The starting design is an antibody Fv docked on a toxin from Micrococcales. Its heavy chain (HC) reaches across a helix and the neighbouring strands, while its light chain (LC) sits beside a proline-rich turn. All structures and binding changes here are a model's predictions, and none is an experimental observation.

Target: MSITWSSAAGKHGIARDEVIFAMSRAHLVVDPFGPRRAGRLRPPALYIGPSRSGTLEILAMHEPPRHIFVFHVMRLRHSTAAAVGYEGEGT

Starting design: VH: EVKLVESGGGLVKPGGSLKLSCAASGFTSDVYLMSWVRQTADKRLEWVASILFTGYASYSGSVKGRFTISRDIARNILYLQMSSLRSEDTAMYYCARDDVLNSDLHYWGQGTLVTVSA VL: DVVVTQTPLSLPVSLGDQASISCRSSQSLLDKYGNTYVEWYLQKPGQSPKLLIYKVSNRASGVPDRFSGSGSGTDFTLKISRVEAEDLGVYYCFQASHNPPTFGGGTKLEIK

Here is the predicted structure of the unmutated complex.
Amino acid sequence: MSITWSSAAGKHGIARDEVIFAMSRAHLVVDPFGPRRAGRLRPPALYIGPSRSGTLEILAMHEPPRHIFVFHVMRLRHSTAAAVGYEGEGT
Amino acid sequence: EVKLVESGGGLVKPGGSLKLSCAASGFTSDVYLMSWVRQTADKRLEWVASILFTGYASYSGSVKGRFTISRDIARNILYLQMSSLRSEDTAMYYCARDDVLNSDLHYWGQGTLVTVSA
Amino acid sequence: DVVVTQTPLSLPVSLGDQASISCRSSQSLLDKYGNTYVEWYLQKPGQSPKLLIYKVSNRASGVPDRFSGSGSGTDFTLKISRVEAEDLGVYYCFQASHNPPTFGGGTKLEIK
């Protein structure tokens, strides 16, 4: 298994261990989240999960057999929570 | 000490259902892969299904649509819900886990036997 | 599916012999990220399988250095430099570079 990260995933200064914890303990997972992106085998999944930096929103793609590509990480936005009907921690 | 213990195997008729459990203990990593692997009487091994720490599940073509892998994170239990069972599903079912993410099946349980017979 | 073919199916040896087991895949096991997920497992009689080698050539924790893995592309080898009684059993190669992950048919290492 491997995990790769876009440059954009680091743009908000959230450490990779925080992202892993948030995904493993997610409050909500939306899979699929939106349409397949160009050049990708599958639509992304959205994770809303806890971290020491607060509640995060994370977009990742799972590629068979066991590859994970994380390309969006930031603190949960109200617009994201509203879009998926999330009313828990961080709203 | 890490440990995996499978249970829930037994004798079932074709078309029947069975739910396997795997109790995991001693593991502390948030990053993992857990899998079901089966071994038939001829000693061949076949990967059945896996689930990542993210909840992403994958299935062999032979079981897709009939089996569901799932987990109880709080209790560290892996499940395999089997339905529409066939004689070809007769095997020893092993639970396996990897936390290092450089391999797939680092730790194995003892297995639980599933027999599908008329 | 990627077919993984092991040879020989049975490998009779004397204790202290060198043993070599071959694993050949129907397509390259080098993935698009530059990784090759080839693993070797030993199943001793009455036991579940145990990991020996991961990523072609890396020994799992506690595996003696008489075990070595090598290879690339489609051809992979497990070598045991000096067979001991505890090494007897069935050896499986396994690829996880492609979905579905697949096992070889096994090689039984046994005393002549």

Residues marked HC or LC are the antibody's, and unmarked ones are the toxin's. Numbering is sequential along each chain.

HC Phe53 lies against Met1, Ile3, Ile20, Ser24 and Ile68, while HC Thr54 and HC Tyr56 flank His62. LC Asn99 rests on Pro64 and Pro65 in the turn. Salt bridges join HC Asp30 to Arg25, HC Asp104 to Arg66, and LC Lys32 to Glu63. Each step is judged against the incumbent, the best design so far.

Q: What does LC Ser97Met + LC Asn99Leu do in CDR-L3?

A: Computed binding goes down. LC Met97 only grazes Pro65, as the serine did. LC Leu99 keeps the asparagine's contact with Pro65 but loses Pro64, so the greasier side chains bring no better coverage of the turn. The starting design stays.

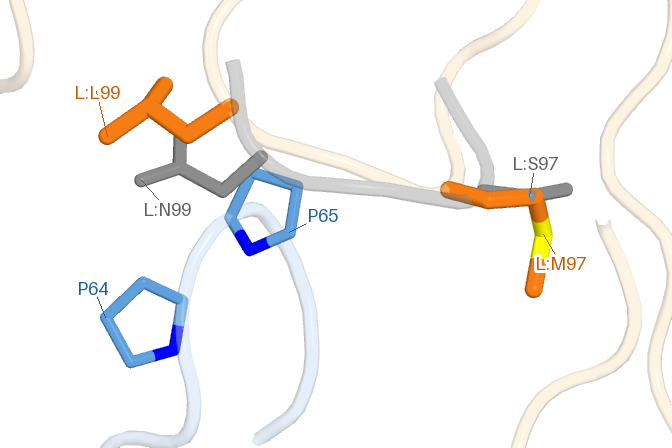
LC Asn99Leu and LC Ser97Met beside Pro64 and Pro65, with old side chains in gray, new ones in orange and target residues in blue. Here and below, any dashes link polar atoms that lie close in one sampled model; the text counts only contacts that most of the models share.

Q: How about LC Tyr33Thr + LC Ala96Tyr, in CDR-L1 and CDR-L3?

A: Computed binding goes down sharply, and the model cannot place the antibody reliably. LC Tyr33 hydrogen-bonds to Glu63 and His67, a reach that threonine probably lacks. A tyrosine replacing little LC Ala96 might also crowd Pro65 and Arg66.

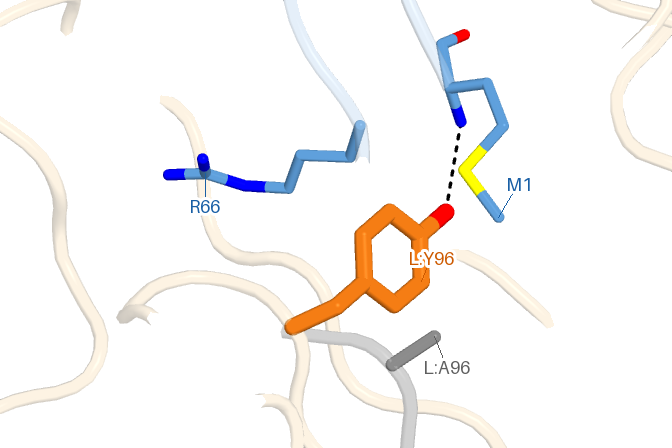
LC Ala96Tyr near Met1 and Arg66.

Q: And LC Asn35Gln + LC Ser97Trp, in the same loops?

A: Down goes computed binding, a long way, again without a trustworthy pose. LC Asn35 only skims Ser2, and LC Ser97 only skims Pro65, so these contacts explain little. The bulky indole may disturb its own loop.

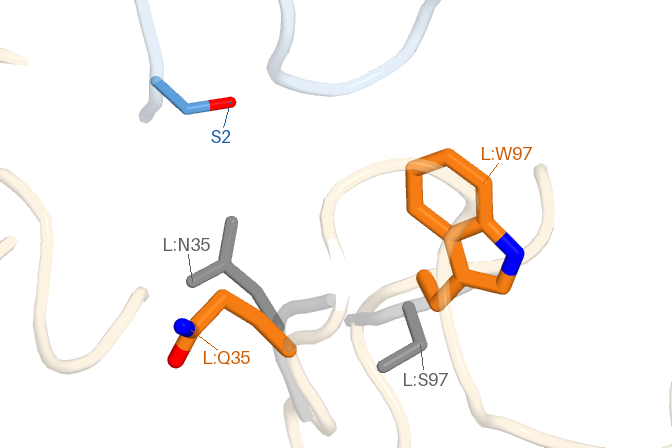
LC Ser97Trp and LC Asn35Gln, shown with Ser2.

Q: What happens with HC Thr54Glu + LC Pro101Glu, in CDR-H2 and CDR-L3?

A: Computed binding goes up, giving a new incumbent. Where the proline hardly met Arg66, LC Glu101 forms a salt bridge with it and leans on Pro65. HC Glu54 gives up the threonine's packing against Met23 and Tyr47 and its hydrogen bond to His62, and merely brushes Val29.

The pose shifts, with HC Phe53 leaving Ile3 and Ile20 for Tyr47 and HC Tyr56 bonding to the Pro65 backbone. The new charge pair is a plausible source of the gain, though neither swap is tested alone.

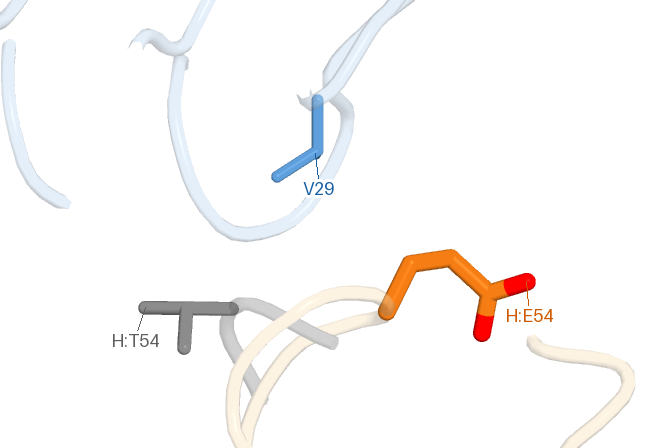
HC Thr54Glu near Val29, with the earlier binder overlaid on the variant's pose.

Q: Where does HC Tyr56Phe + LC Tyr33Leu lead?

A: To a drop in computed binding. In this pose HC Tyr56, in CDR-H2, hydrogen-bonds to the backbone of Glu63, Pro65 and His67. Phenylalanine keeps the ring packing but has no hydroxyl for those bonds. LC Leu33 touches Thr4 and His67, yet forfeits the tyrosine's bonds to Glu63 and His67. Either loss could matter.

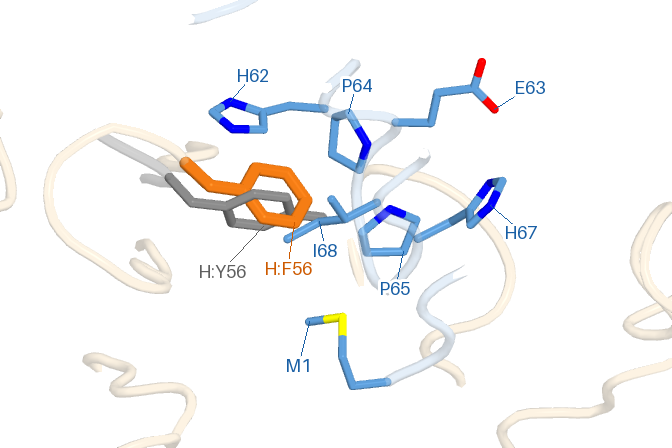
HC Tyr56Phe among Met1, His62, Glu63, Pro64, Pro65, His67 and Ile68.

Q: What comes of LC Tyr37Asp + LC Ala96Gly, in CDR-L1 and CDR-L3?

A: Computed binding goes down steeply, and no dependable pose emerges. In the incumbent, both original residues press against Arg66. Aspartate offers a complementary charge, but removing a ring and a methyl group probably strips away the surface that cradles the arginine.

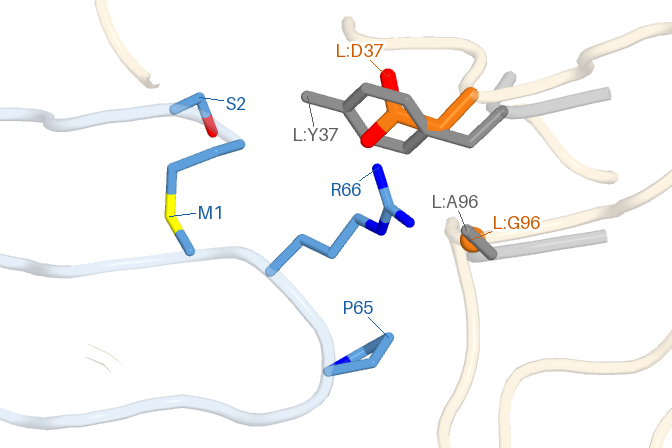
LC Tyr37Asp and LC Ala96Gly around Met1, Ser2, Pro65 and Arg66.

Q: How does HC Leu52Val + LC Ser97Glu fare?

A: It sends computed binding far down. HC Val52, in CDR-H2, keeps Met1 and adds Ile68, while LC Glu97 stays at the fringe of Pro65. Elsewhere HC Val31 loses Ile20 and HC Tyr56 loses Met1 and its Pro65 backbone bond, though HC Tyr32 picks up the helix. This reshuffling does not clearly account for so large a fall.

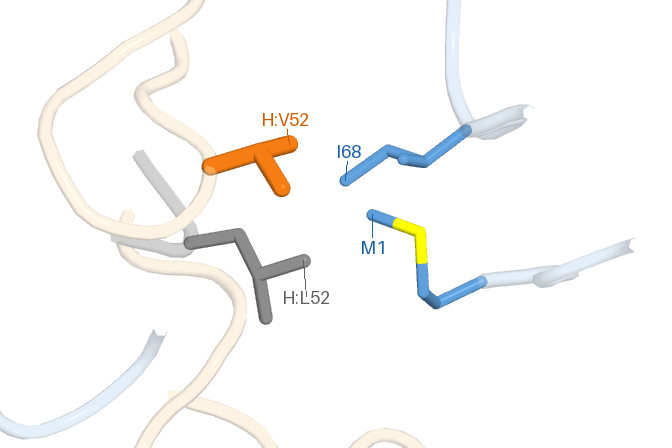
HC Leu52Val beside Met1 and Ile68.

Q: What about LC Tyr37Thr + LC Ser97Asp?

A: Computed binding goes down heavily. LC Thr37 scarcely reaches Arg66, against which the tyrosine lay, and LC Asp97 gains nothing at Pro65. HC Tyr56 also loses its Pro65 bond and His67 packing. The result fits the idea that Arg66 favors a broad side chain at LC 37.

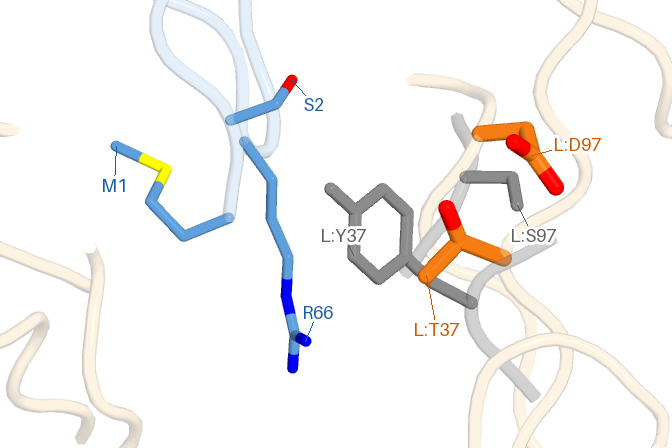
LC Tyr37Thr and LC Ser97Asp, with Met1, Ser2 and Arg66.

Q: What follows from HC Phe53Leu + LC Lys32Leu, in CDR-H2 and CDR-L1?

A: Computed binding goes well down, and the docking becomes uncertain. The incumbent's HC Phe53 covers Met23, Ser24, Tyr47 and Ile68, and its LC Lys32 pairs with Glu63. Leucine supplies neither the broad ring nor the positive charge, so separate anchors may be weakened at once.

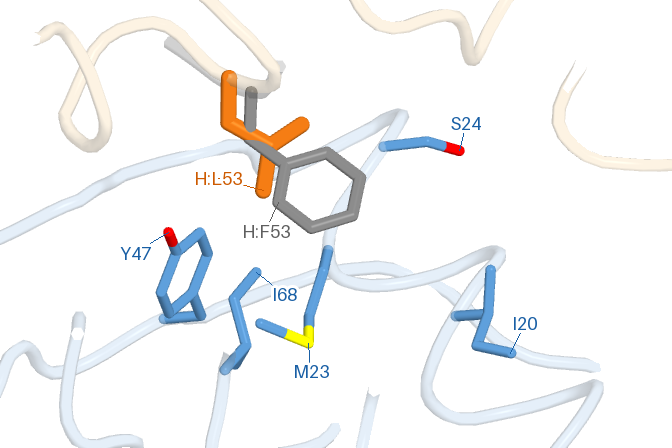
HC Phe53Leu near Ile20, Met23, Ser24, Tyr47 and Ile68, with the variant overlaid on the earlier design's pose.

Q: What is the effect of HC Glu54Thr + HC Asp98His, in CDR-H2 and CDR-H3?

A: Computed binding goes up, and this design takes over as incumbent, with LC Glu101 still in place. The restored HC Thr54 again nestles against Met23 and Tyr47 and hydrogen-bonds to His62, as suits a small side chain bearing both a methyl and a hydroxyl. HC Phe53 regains Ile3 and Met1, while HC Tyr56 gives up its Pro65 bond. HC His98, like the aspartate, is only marginally in touch with Arg66, so its contribution is unclear.

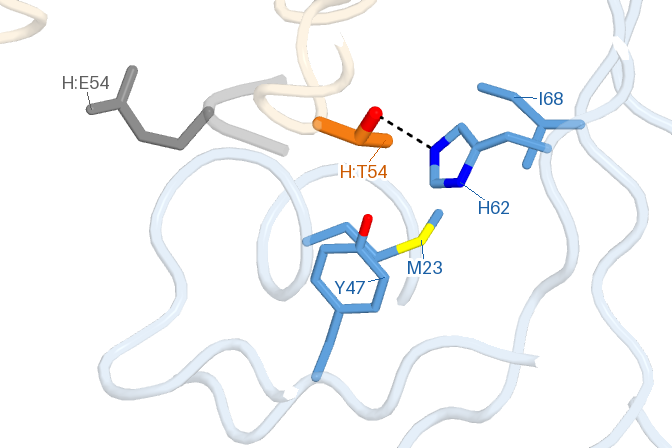
HC Glu54Thr among Met23, Tyr47, His62 and Ile68, with the earlier binder overlaid on the variant's pose.

Q: What does LC Ser97Pro + LC Asn99Ile make of the turn?

A: The result is a large fall in computed binding. LC Ile99 holds Pro65 but lets go of Pro64, just as leucine did. LC Pro97 remains peripheral, although its rigid backbone could distort CDR-L3. The contacts alone seem too little changed to explain the size of the drop.

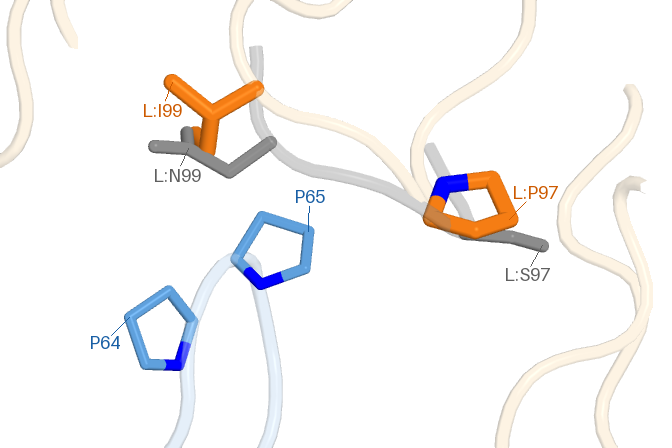
LC Asn99Ile and LC Ser97Pro beside Pro64 and Pro65.

Q: How does the model respond to LC Tyr33Asn + LC Glu101Trp?

A: Computed binding goes down markedly. LC Asn33 makes no lasting contact, where the tyrosine engaged Glu63 and His67. LC Trp101 lies against Pro65 and Arg66 but cannot form the glutamate's salt bridge. The bridge from LC Glu39 to Arg66 disappears too, as does HC Thr54's bond to His62. Extra packing apparently fails to repay these polar losses.

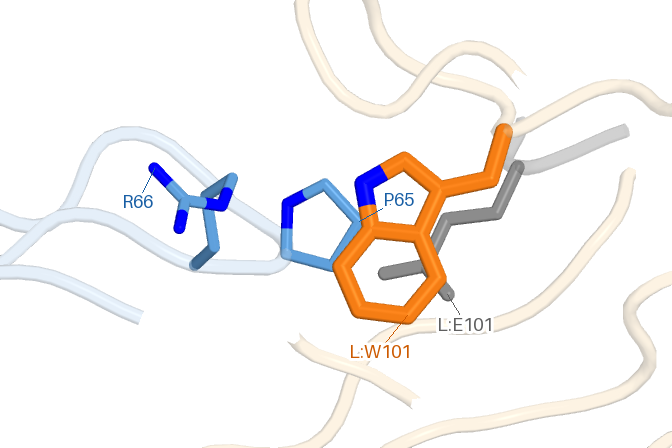
LC Glu101Trp next to Pro65 and Arg66.

Q: And if the pair is HC Phe53Leu + LC Ser97Pro?

A: Computed binding goes down by a wide margin. HC Leu53 retains Met1, Ile20, Met23 and Ser24 but misses Ile3 and Ile68, suggesting that it underfills this hydrophobic patch. LC Pro97 just brushes the turn. Each swap has already featured in a steep decline, so blame cannot be assigned to one.

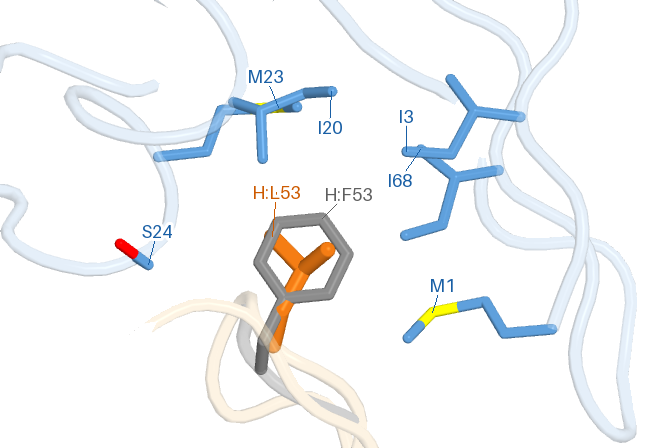
HC Phe53Leu among Met1, Ile3, Ile20, Met23, Ser24 and Ile68.

Q: What does HC Tyr56Leu + LC Glu101Asp bring?

A: A big drop in computed binding. HC Leu56 keeps His62 but trades Pro64 for Asp31 and Tyr47, and HC Thr54 loses its bond to His62. LC Asp101 preserves the negative charge without preserving the Arg66 salt bridge or the Pro65 packing. Being a methylene shorter, it probably cannot reach.

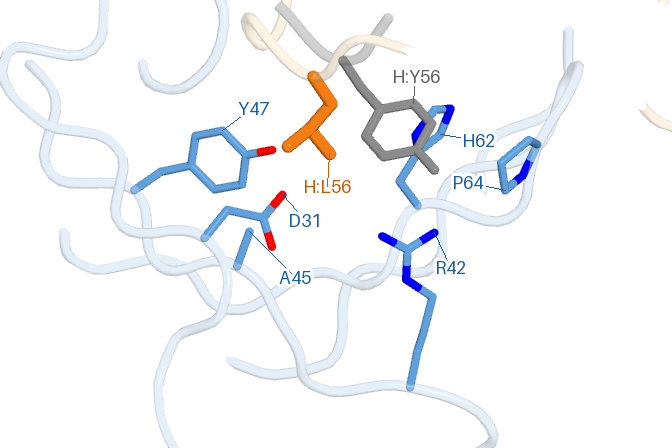
HC Tyr56Leu with Asp31, Arg42, Ala45, Tyr47, His62 and Pro64.

Q: How does HC Tyr56Thr + HC His98Phe turn out?

A: Computed binding goes a long way down. HC Thr56 touches His62 but no longer spans to Pro64, and HC Phe98 lacks even the histidine's faint contact with Arg66. HC Phe53 slips off Met1 and Ile3, and HC Thr54's bond to His62 breaks again.

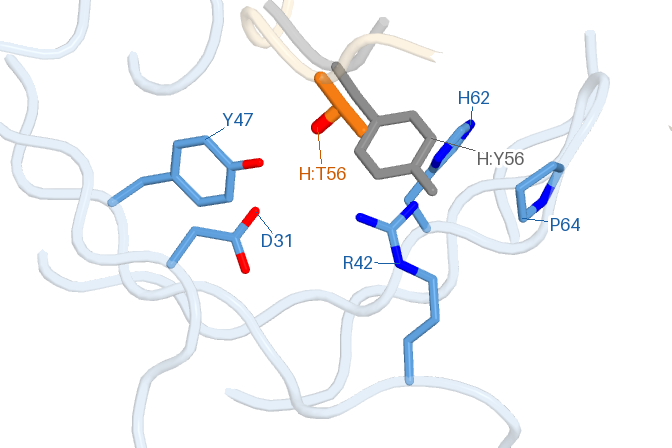
HC Tyr56Thr near Asp31, Arg42, Tyr47, His62 and Pro64.

Q: What about HC Tyr56Thr + LC Phe94Trp?

A: Here too computed binding goes down sharply. LC Trp94, in CDR-L3, is as remote from Arg66 as the phenylalanine was. HC Thr56 again loses Pro64, and the neighbouring bond to His62 goes with it. That pattern accompanies every non-aromatic residue tried at HC 56, hinting that a ring helps seat CDR-H2.

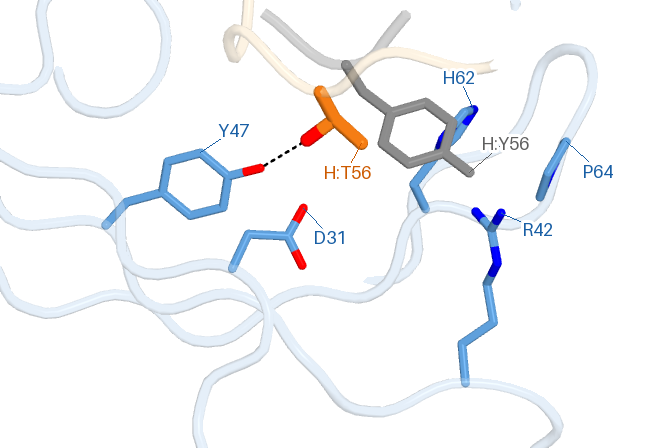
HC Tyr56Thr, shown with Asp31, Arg42, Tyr47, His62 and Pro64.

Q: What happens with HC Leu33Tyr + HC Ser58Tyr, in CDR-H1 and CDR-H2?

A: Computed binding goes up, and the pair joins the incumbent. HC Tyr33 keeps the leucine's packing against Arg66, adds a hydrogen bond to it and reaches Met1. HC Ser58 had no stable contact, whereas HC Tyr58 lies across Pro64 and Pro65. Aromatic faces pair well with proline rings, so both swaps have a plausible claim on the gain.

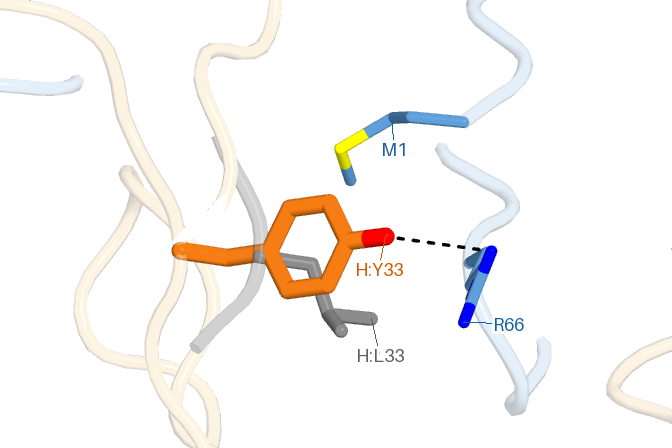
HC Leu33Tyr beside Met1 and Arg66.

Q: Where does HC Tyr33Asp + HC Tyr56Phe take the design?

A: Computed binding goes up, and both swaps are kept. HC Asp33 surrenders the tyrosine's hold on Arg66 and only grazes Met1. HC Phe56 retains His62 and Pro64 and adds Arg42, while LC Tyr37 settles against Arg66.

Unlike in the shifted pose where HC Tyr56Phe was tried before, the tyrosine here has no hydrogen bond to lose. The aspartate might suit the positive charge nearby, but it makes no salt bridge, and the contacts do not fully explain the improvement.

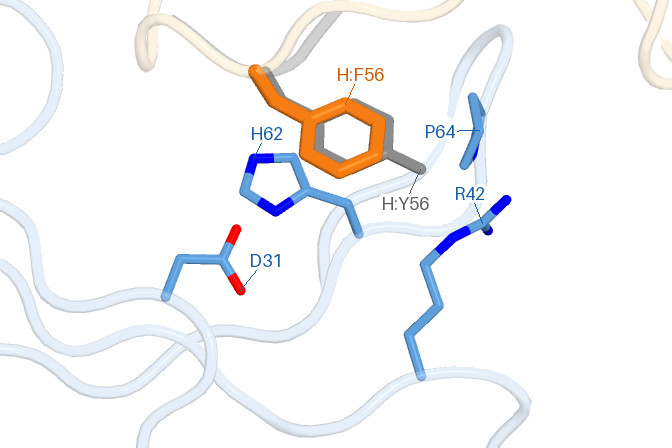
HC Tyr56Phe near Asp31, Arg42, His62 and Pro64.

That incumbent is the best design overall, with computed binding far above the start and a confidently modelled interface. Its net changes are HC Leu33Asp + HC Tyr56Phe + HC Ser58Tyr + HC Asp98His + LC Pro101Glu.

Final design: VH: EVKLVESGGGLVKPGGSLKLSCAASGFTSDVYDMSWVRQTADKRLEWVASILFTGFAYYSGSVKGRFTISRDIARNILYLQMSSLRSEDTAMYYCARHDVLNSDLHYWGQGTLVTVSA VL: DVVVTQTPLSLPVSLGDQASISCRSSQSLLDKYGNTYVEWYLQKPGQSPKLLIYKVSNRASGVPDRFSGSGSGTDFTLKISRVEAEDLGVYYCFQASHNPETFGGGTKLEIK

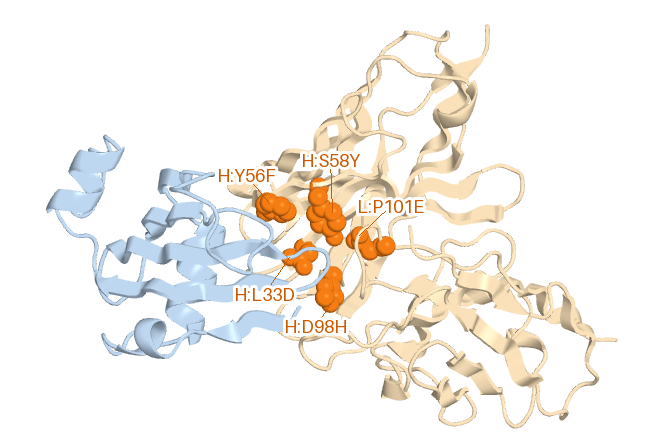
The whole final complex, with the target in pale blue, the binder in pale orange and side chains that differ from the start as orange spheres.

So what does this toxin want from a binder? Swaps came in pairs, so the lessons for single positions are inferences. The predictions favor an aromatic CDR-H2: HC Phe53 over Ile3, Ile20, Met23 and Ile68, a ring at HC 56 spanning His62 and Pro64, and HC Tyr58 across the prolines. Among them, small HC Thr54 fits against Met23 and Tyr47 and bonds to His62.

Around Arg66, they favor close packing from LC Tyr37 and LC Ala96, with acidic side chains nearby. In the final model LC Glu39 supplies the salt bridge, while LC Glu101 rests on Pro65. Glu63 is served by the charge of LC Lys32 and the hydroxyl of LC Tyr33, and Arg25 by HC Asp30.

The predictions argue against giving up the rings at HC 53, HC 56, LC 33 or LC 37, against aspartate or tryptophan at LC 101, and against branched hydrophobic residues at LC 99. They also favor leaving LC Ser97 alone: it hardly meets the toxin, yet every pair that replaces it lowers computed binding.